Q: The target is an HxlR family transcriptional regulator from Pseudomonadota.

Target sequence: MTAGQKCPVETTVDVTGGKWKPMIIYRLLDGPRRFGELRRLVGDPSQRSLTMQLRELEADGIVDREVFAEVPPRVEYSLTPFGQTLAPVLIAMRDWGIAFQKRRSQSEACLR

Starting minibinder sequence: GLALLRALARIFANGSPDEIDDAYEFVYVIYFGGPDLDVDKAARRLSDQYGVSDAAARDFMRYFAEVFGRDADAESSRRLADLTRRLLASA

Predicted structure:
């Protein structure tokens, strides 16, 4: 019946899922960020891990990289126009997470 | 000129955590250009761009590649600052 066709939800998870990618995208919703700021905002992944995650997002057309060879030098990351269309998805994830956190606190109080 | 190298030396020595992270990413993106940490290629780009000695460029990029592959700390950044000063002295 549904066999043989990939669920579009799975596609979204493949592109945006994992340990760091949802938070990276979420922190870029408000505009471009320098690499160091982004690393701090996503919870201090290792340099290499964040760099690799950003390269994957760039390869998938979600993130743009801009290099400013000025003094001092900087590298900025931002969402592409297509990447920006993920905004309602990430906001829904946040809102659901808030509700789940509240529900879990109430469950912990009730259990045992 | 050498203004960028002077800035890198200052940042690795005394920069804020965000500035240091920016410097690591900048060096990676500009000189390595890919997931392979090809030290020889990166060193050649550096020496070609600034006219610094091949030995100083290789020492810098060898240590940079080692540090980039693991969590950097204050000692790593201080060492990179020293290696950057050696680049400047060799120009």
């Amino acid at each position: 019946m549904t066999a043989g066709q990939k669920c579009p939800v799975e596609t979204t998870v493949d592109v945006t899922g994992g340990k760091w990618k949802p938070m990276i995208i979420y922190r870029l919703l408000d505009g471009p960020r320098r690499f160091g700021e982004l690393r701090r905002l996503v919870g201090d992944p290792s340099q290499r891990s964040l760099t690799m995650q950003l390269r994957e997002l760039e390869a998938d057309g979600i993130v743009d990289r801009e290099v400013f060879a000025e003094v001092p030098p900087r590298v900025e990351y931002s969402l592409t126009p297509f990447g920006q269309t993920l905004a309602p998805v990430l906001i829904a994830m946040r809102d659901w997470g808030i509700a789940f956190q509240k529900r879990r606190s109430q469950s912990e109080a009730c259990l045992r | 000129g050498l203004a960028l190298l002077r800035a890198l030396a200052r940042i690795f020595a005394n920069g804020s955590p965000d500035e240091i992270d920016d410097a690591y990413e900048f060096v990676y993106v500009i000189y390595f250009g890919g997931p392979d940490l090809d030290v020889d290629k990166a060193a050649r780009r550096l020496s070609d761009q600034y006219g610094v000695s091949d030995a100083a460029a290789r020492d810098f990029m060898r240590y940079f590649a080692e540090v980039f592959g693991r969590d950097a700390d204050a000692e790593s950044s201080r060492r990179l600052a020293d290696l950057t000063r050696r680049l400047l002295a060799s120009a």

A: All structures and binding effects here are computed predictions that would need testing by experiment.

Q: Suppose L4G and R10N are introduced into the binder. What happens to its binding?

A: Probably very little, so the starting design remains the incumbent. Glycine gives up the contact between binder L4 and target P73, while position 10 has no steady partner either way. Binder A7 picks up target P72, which may offset the loss.

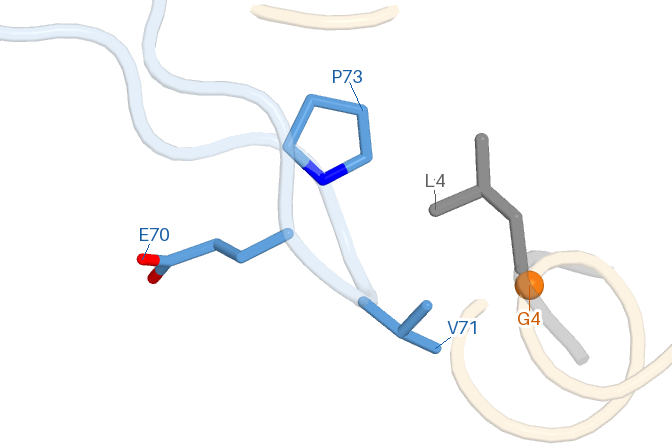
L4G beside target E70, V71 and P73, with the old side chain gray, the new one orange and target residues blue. Here and below, any dashes link polar atoms that lie close in one sampled model; a bond that most other predictions lack is treated as absent in the text.

Q: How is binding affected by Y28F with I30L?

A: Hardly at all, by prediction, and the incumbent stays. Without its hydroxyl, binder residue 28 still rests against target T51 and adds R55. Residue 30 trades target V67 for P73, one nonpolar partner for another.

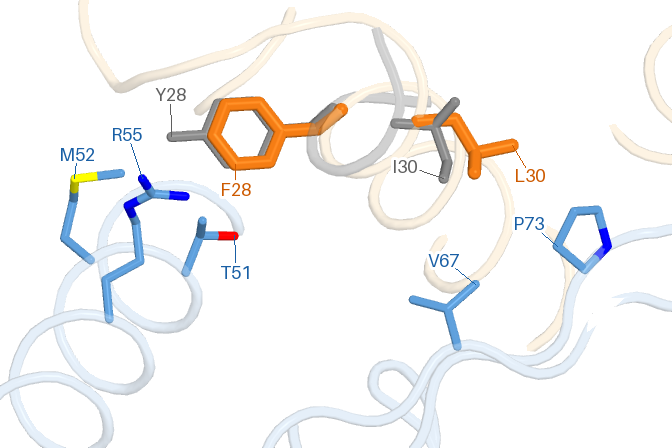
Y28F and I30L with target T51, M52, R55, V67 and P73.

Q: Rate A7R with V29N: helps, hurts or neutral?

A: The pair is predicted to hurt and is dropped. Binder R7 gains a hydrogen bond to the backbone of target V71, and N29 gains one to target R55. However, binder E25 loses its bond to target T51, and L4 shifts from target P73 to V71. The new bonds may not repay that disturbance, though neither change can be blamed alone.

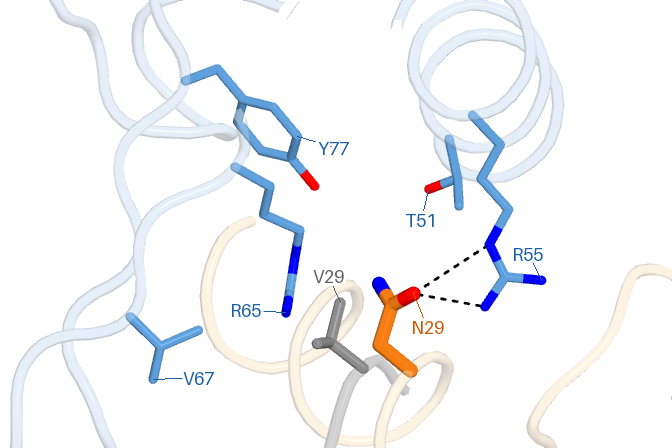
V29N with target T51, R55, R65, V67 and Y77.

Q: What is the expected effect on affinity of D22W with E25T?

A: A large decrease, with no reliable bound structure to inspect. In the incumbent, D22 forms a salt bridge with target R34 and hydrogen bonds to the backbone of F35 and G36, while E25 bonds to target T51 and Y77. Bulky tryptophan and short threonine presumably cannot reproduce that network.

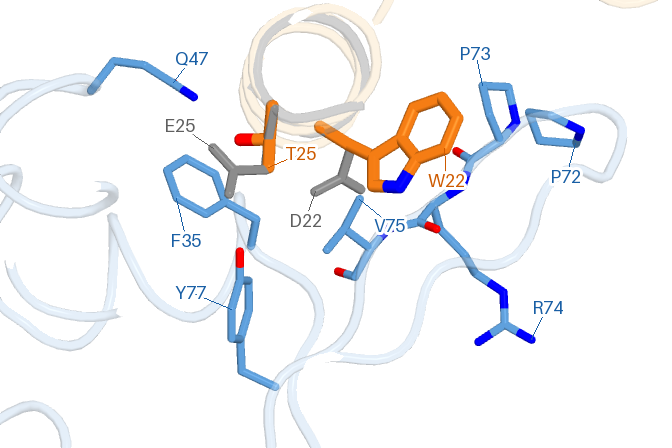
D22W and E25T laid onto the incumbent's pose, near target F35, Q47, P73, V75 and Y77.

Q: Suppose V29L goes in. What happens to binding?

A: Probably little, and valine stays. Leucine keeps the contact with target R65 and also reaches V75, while binder Y28 gains a hydrogen bond to target R55. There seems to be room for a larger nonpolar side chain, but no reward for it.

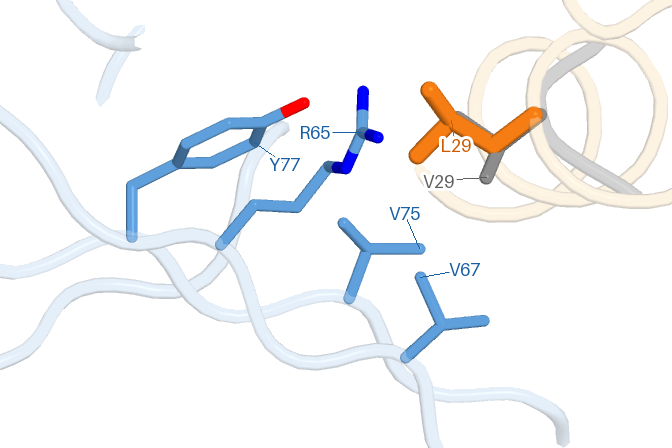
V29L with target R65, V67, V75 and Y77.

Q: How does V29E affect binding?

A: Negatively, by prediction. Glutamate leaves target R65 to form a salt bridge with R55. Despite some gains elsewhere, binder L4 loses target P73 and binder F68 loses target T51. Pairing with a nearby arginine apparently does not make up for the altered packing.

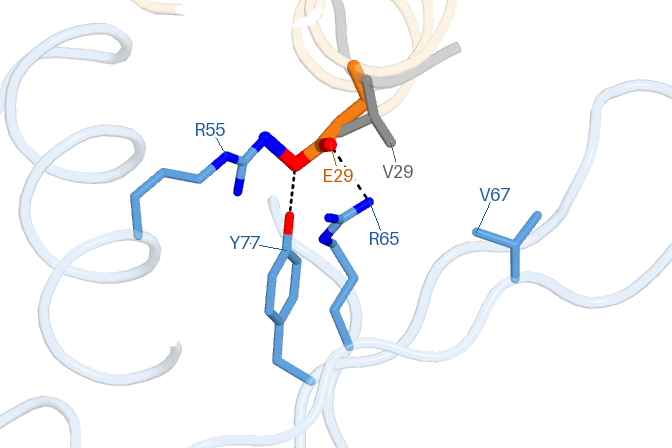
V29E with target R55, R65, V67 and Y77.

Q: Does D21H with E25I help, hurt or do neither?

A: It likely hurts. Both new side chains keep the old packing partners, but residue 21 loses its salt bridge to target R39, and residue 25 its hydrogen bonds to target T51 and Y77. Binder D22 also loses its bond to the backbone of target G36. Filling the space seems insufficient without the polar links.

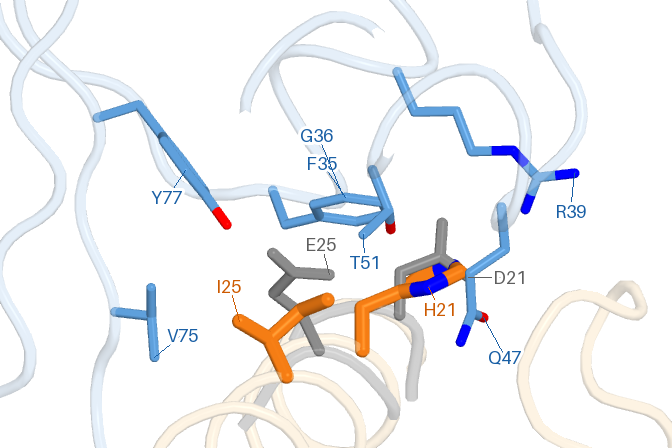
D21H and E25I with target F35, G36, R39, T51, V75 and Y77.

Q: What is expected of affinity with D18Y and D21S?

A: An increase, making this the new incumbent. Y18 gives up the salt bridge to target R40 but lies against G36, E37 and R40. Small, polar S21 replaces the salt bridge to target R39 with hydrogen bonds to R39 and Q47, including a backbone bond to Q47. Binder Y24 also meets Q47. Either change, or both, could be responsible.

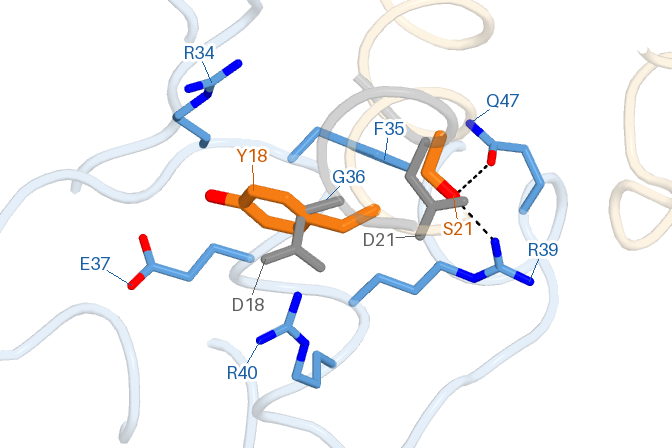
D18Y and D21S with target F35, G36, E37, R39, R40 and Q47.

Q: Suppose F26Y is added. What happens to binding?

A: Probably almost nothing, so phenylalanine stays. Either ring sits against target V67, A69, P73 and V75, a nonpolar patch that appears to offer the added hydroxyl no useful partner.

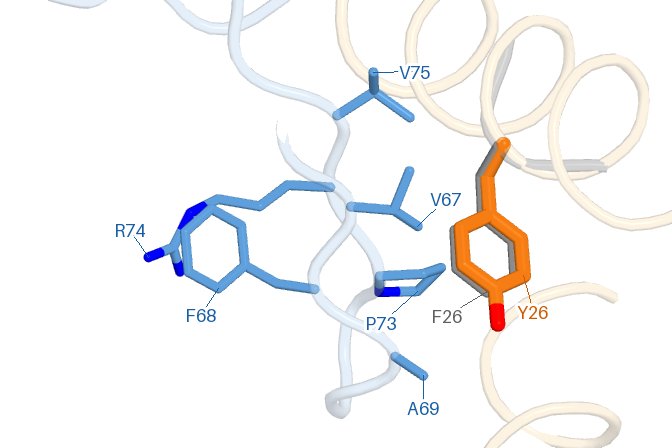
F26Y with target V67, A69, P73 and V75.

Q: How is binding affected by A3L with E25M?

A: Very negatively, in the prediction. Binder residue 3 only grazes target V71 either way. Methionine still fits against target F35, T51 and V75, but lacks the carboxylate that bonds to the hydroxyls of T51 and Y77. Binder S21 also loses its backbone bond to target Q47. E25M is the likelier cause, though this round does not isolate it.

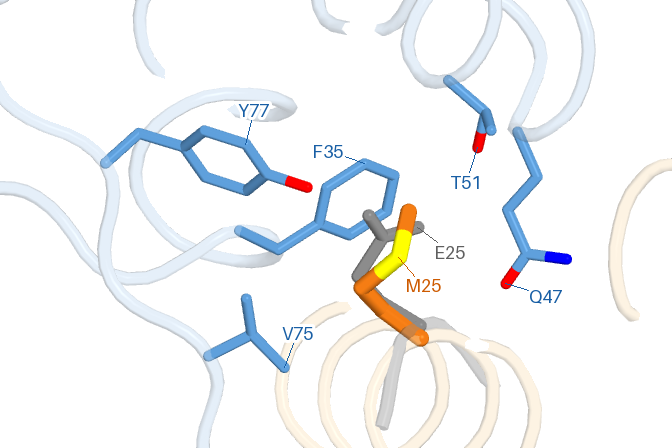
E25M with target F35, Q47, T51, V75 and Y77.

Q: Rate Y18L with F26R: helps, hurts or neutral?

A: It is predicted to hurt badly, and the binder cannot be placed with confidence. The incumbent has Y18 against target G36, E37 and R40, and F26 on the nonpolar patch around target V67 and P73. Both rings are removed, and putting a charge on that patch is plausibly costly.

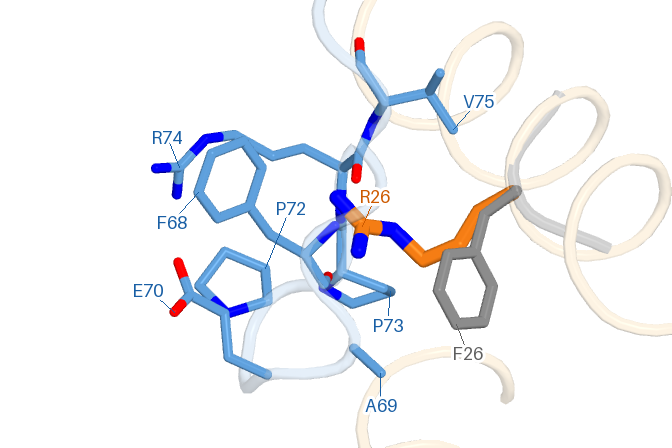
F26R laid onto the incumbent's pose, near target A69, P73, R74 and V75.

Q: What is the expected effect on affinity of S21Q with D71H?

A: A large decrease. Glutamine keeps the backbone bond to target Q47 but loses serine's other hydrogen bonds to R39 and Q47. In a binder loop, D71 forms a salt bridge with target R39, which histidine scarcely reaches. That arginine thus loses polar partners at both positions, which may explain the size of the drop.

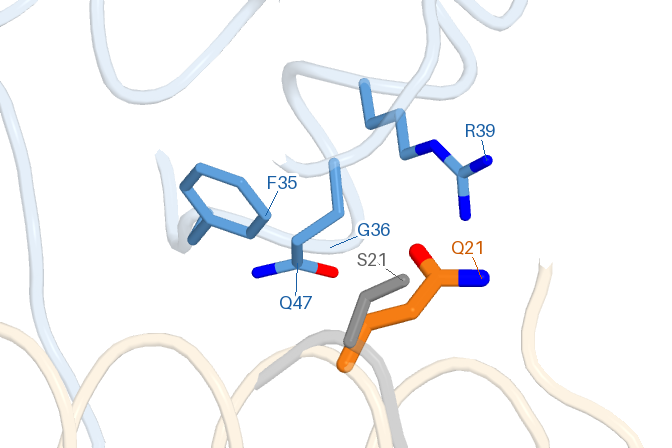
S21Q with target F35, G36, R39 and Q47.

Q: Suppose L4I is introduced. What happens to binding?

A: It likely improves, and L4I joins the incumbent. In the binder's first helix, leucine contacts only target P73, whereas isoleucine also reaches A69 and E70. Binder L8 gains P73 too, and V29 takes over target V75 from F26. Since glycine is tolerated here in an earlier round, leucine may contribute little, with isoleucine's branching fitting this target loop better.

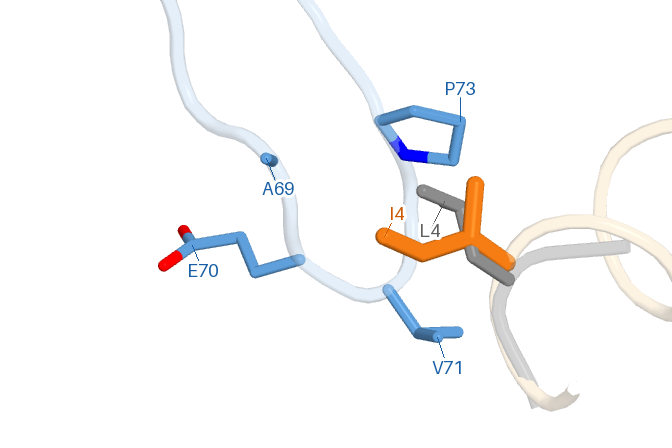
L4I with target A69, E70, V71 and P73.

Q: How does I30T affect binding?

A: It doesn't much, by prediction, and isoleucine stays. The smaller, more polar threonine only brushes target V67, and a few contacts elsewhere lapse. The contact between binder I30 and V67 therefore looks dispensable.

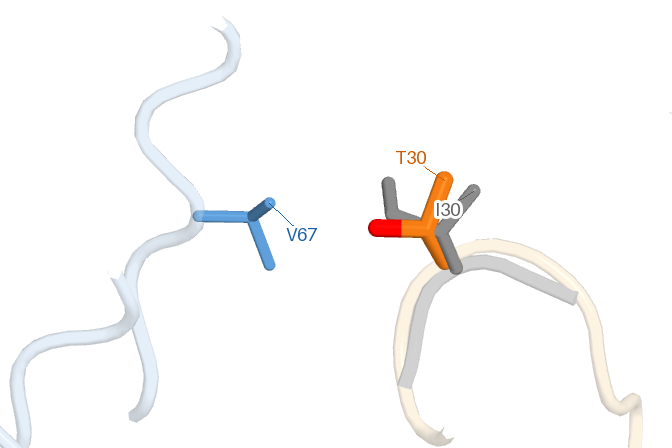
I30T beside target V67.

Q: Is Y24M with G69I helpful, harmful or neutral?

A: Helpful, in the prediction, and both are carried forward. M24 lies against target Q47 as tyrosine does, and binder residue 69 still only skims target R48. Binder E25 gains packing against target T51, and binder F68 against target R48. Replacing glycine might steady the fourth helix, but the changed residues' own contacts do not explain the gain.

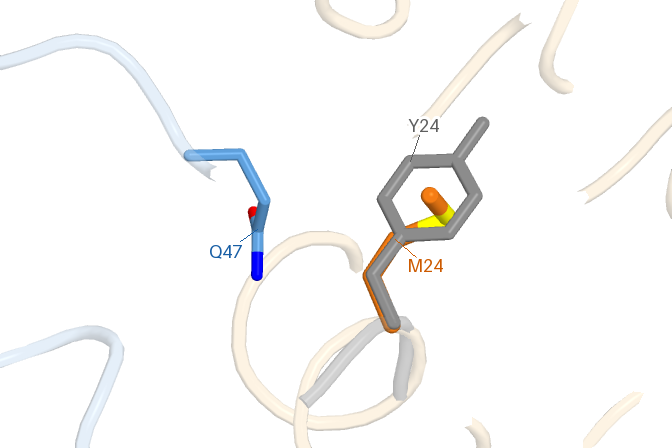
Y24M beside target Q47.

Q: What shift in affinity is expected for P35V?

A: None to speak of, so proline stays. This binder loop position sits at the fringe of the interface, where either residue makes only glancing contact with target M52 and R55.

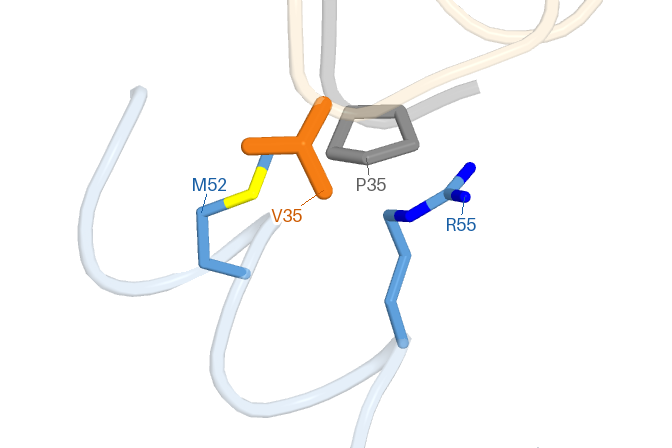
P35V with target M52 and R55.

Q: Suppose S21L goes in. What happens to binding?

A: It probably weakens. Leucine nestles against target F35, G36 and R39, but serine's hydrogen bonds to R39 and Q47 disappear. Binder Y18 also loses the bond it makes to target D44 in the incumbent. This single change suggests that serine's polar links are worth more here than extra bulk.

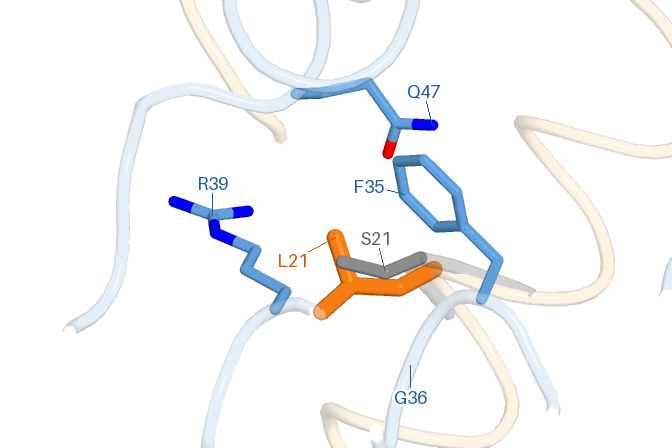
S21L with target F35, G36, R39 and Q47.

Q: How is binding affected by M24N?

A: Negatively, by prediction. Asparagine still touches target Q47, so the local contacts give no clear reason. Farther off, binder I11 loses target P73 and F26 loses target R74. Asparagine is shorter and less suited to helices than methionine, which might unsettle the second helix.

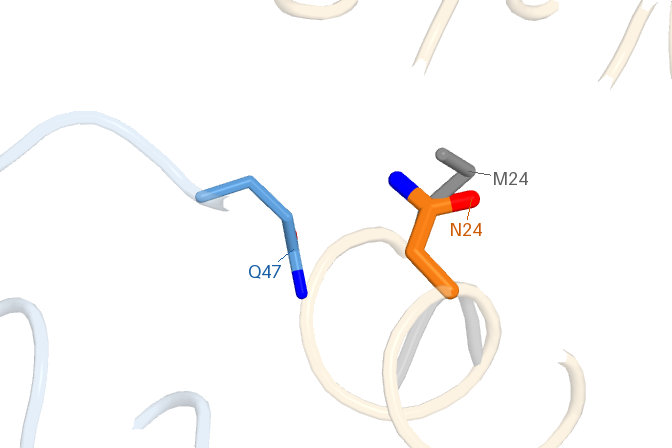
M24N beside target Q47.

Q: Rate D22A with E25D: helps, hurts or neutral?

A: It is expected to hurt greatly, and the incumbent stands. Alanine loses the salt bridge to target R34 and the bonds to the backbone of F35 and G36. D25 still hydrogen bonds to target T51 and Y77, but the shorter side chain loses its packing against T51 and V75. Both losses may contribute.

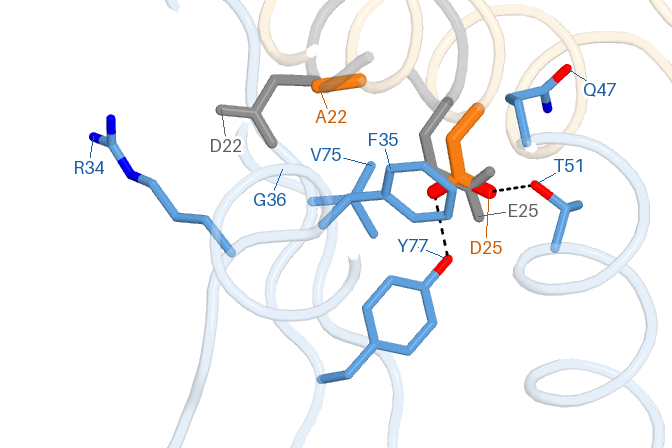
D22A and E25D with target R34, F35, G36, T51, V75 and Y77.

Q: Which design ranks highest overall?

A: The one carrying L4I, D18Y, D21S, Y24M and G69I. It is predicted to bind far better than the start, with a confidently modelled interface.

Its sequence: GLAILRALARIFANGSPYEISDAMEFVYVIYFGGPDLDVDKAARRLSDQYGVSDAAARDFMRYFAEVFIRDADAESSRRLADLTRRLLASA

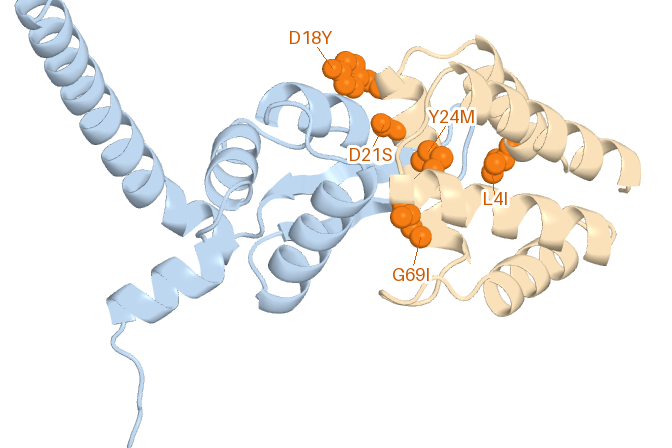
The final complex, with the target pale blue, the binder pale orange and side chains that differ from the start as orange spheres.

Q: What does this target want from a binder?

A: The predictions favor a second helix anchored by two acids: D22 against target R34 and the backbone of F35 and G36, and E25 reaching target T51 and Y77. Every variant replacing either fares worse, though always with two changes at once. Binder position 21 does best with small, polar serine bonding to target R39 and Q47, and position 26 with an aromatic ring on the patch around target V67, A69 and P73.

Around that core, they favor isoleucine at binder position 4, valine or leucine at 29, and methionine over asparagine at 24. Binder Y18, I69 and D71, which pairs with target R39, are supported only by paired changes. Positions 28, 30 and 35 tolerate the substitutions tried.

The predictions argue against removing the anchoring acids, putting bulk at 21, or placing arginine at 26 or glutamate at 29. Although this target surface is rich in arginine, a new salt bridge does not by itself bring better predicted binding.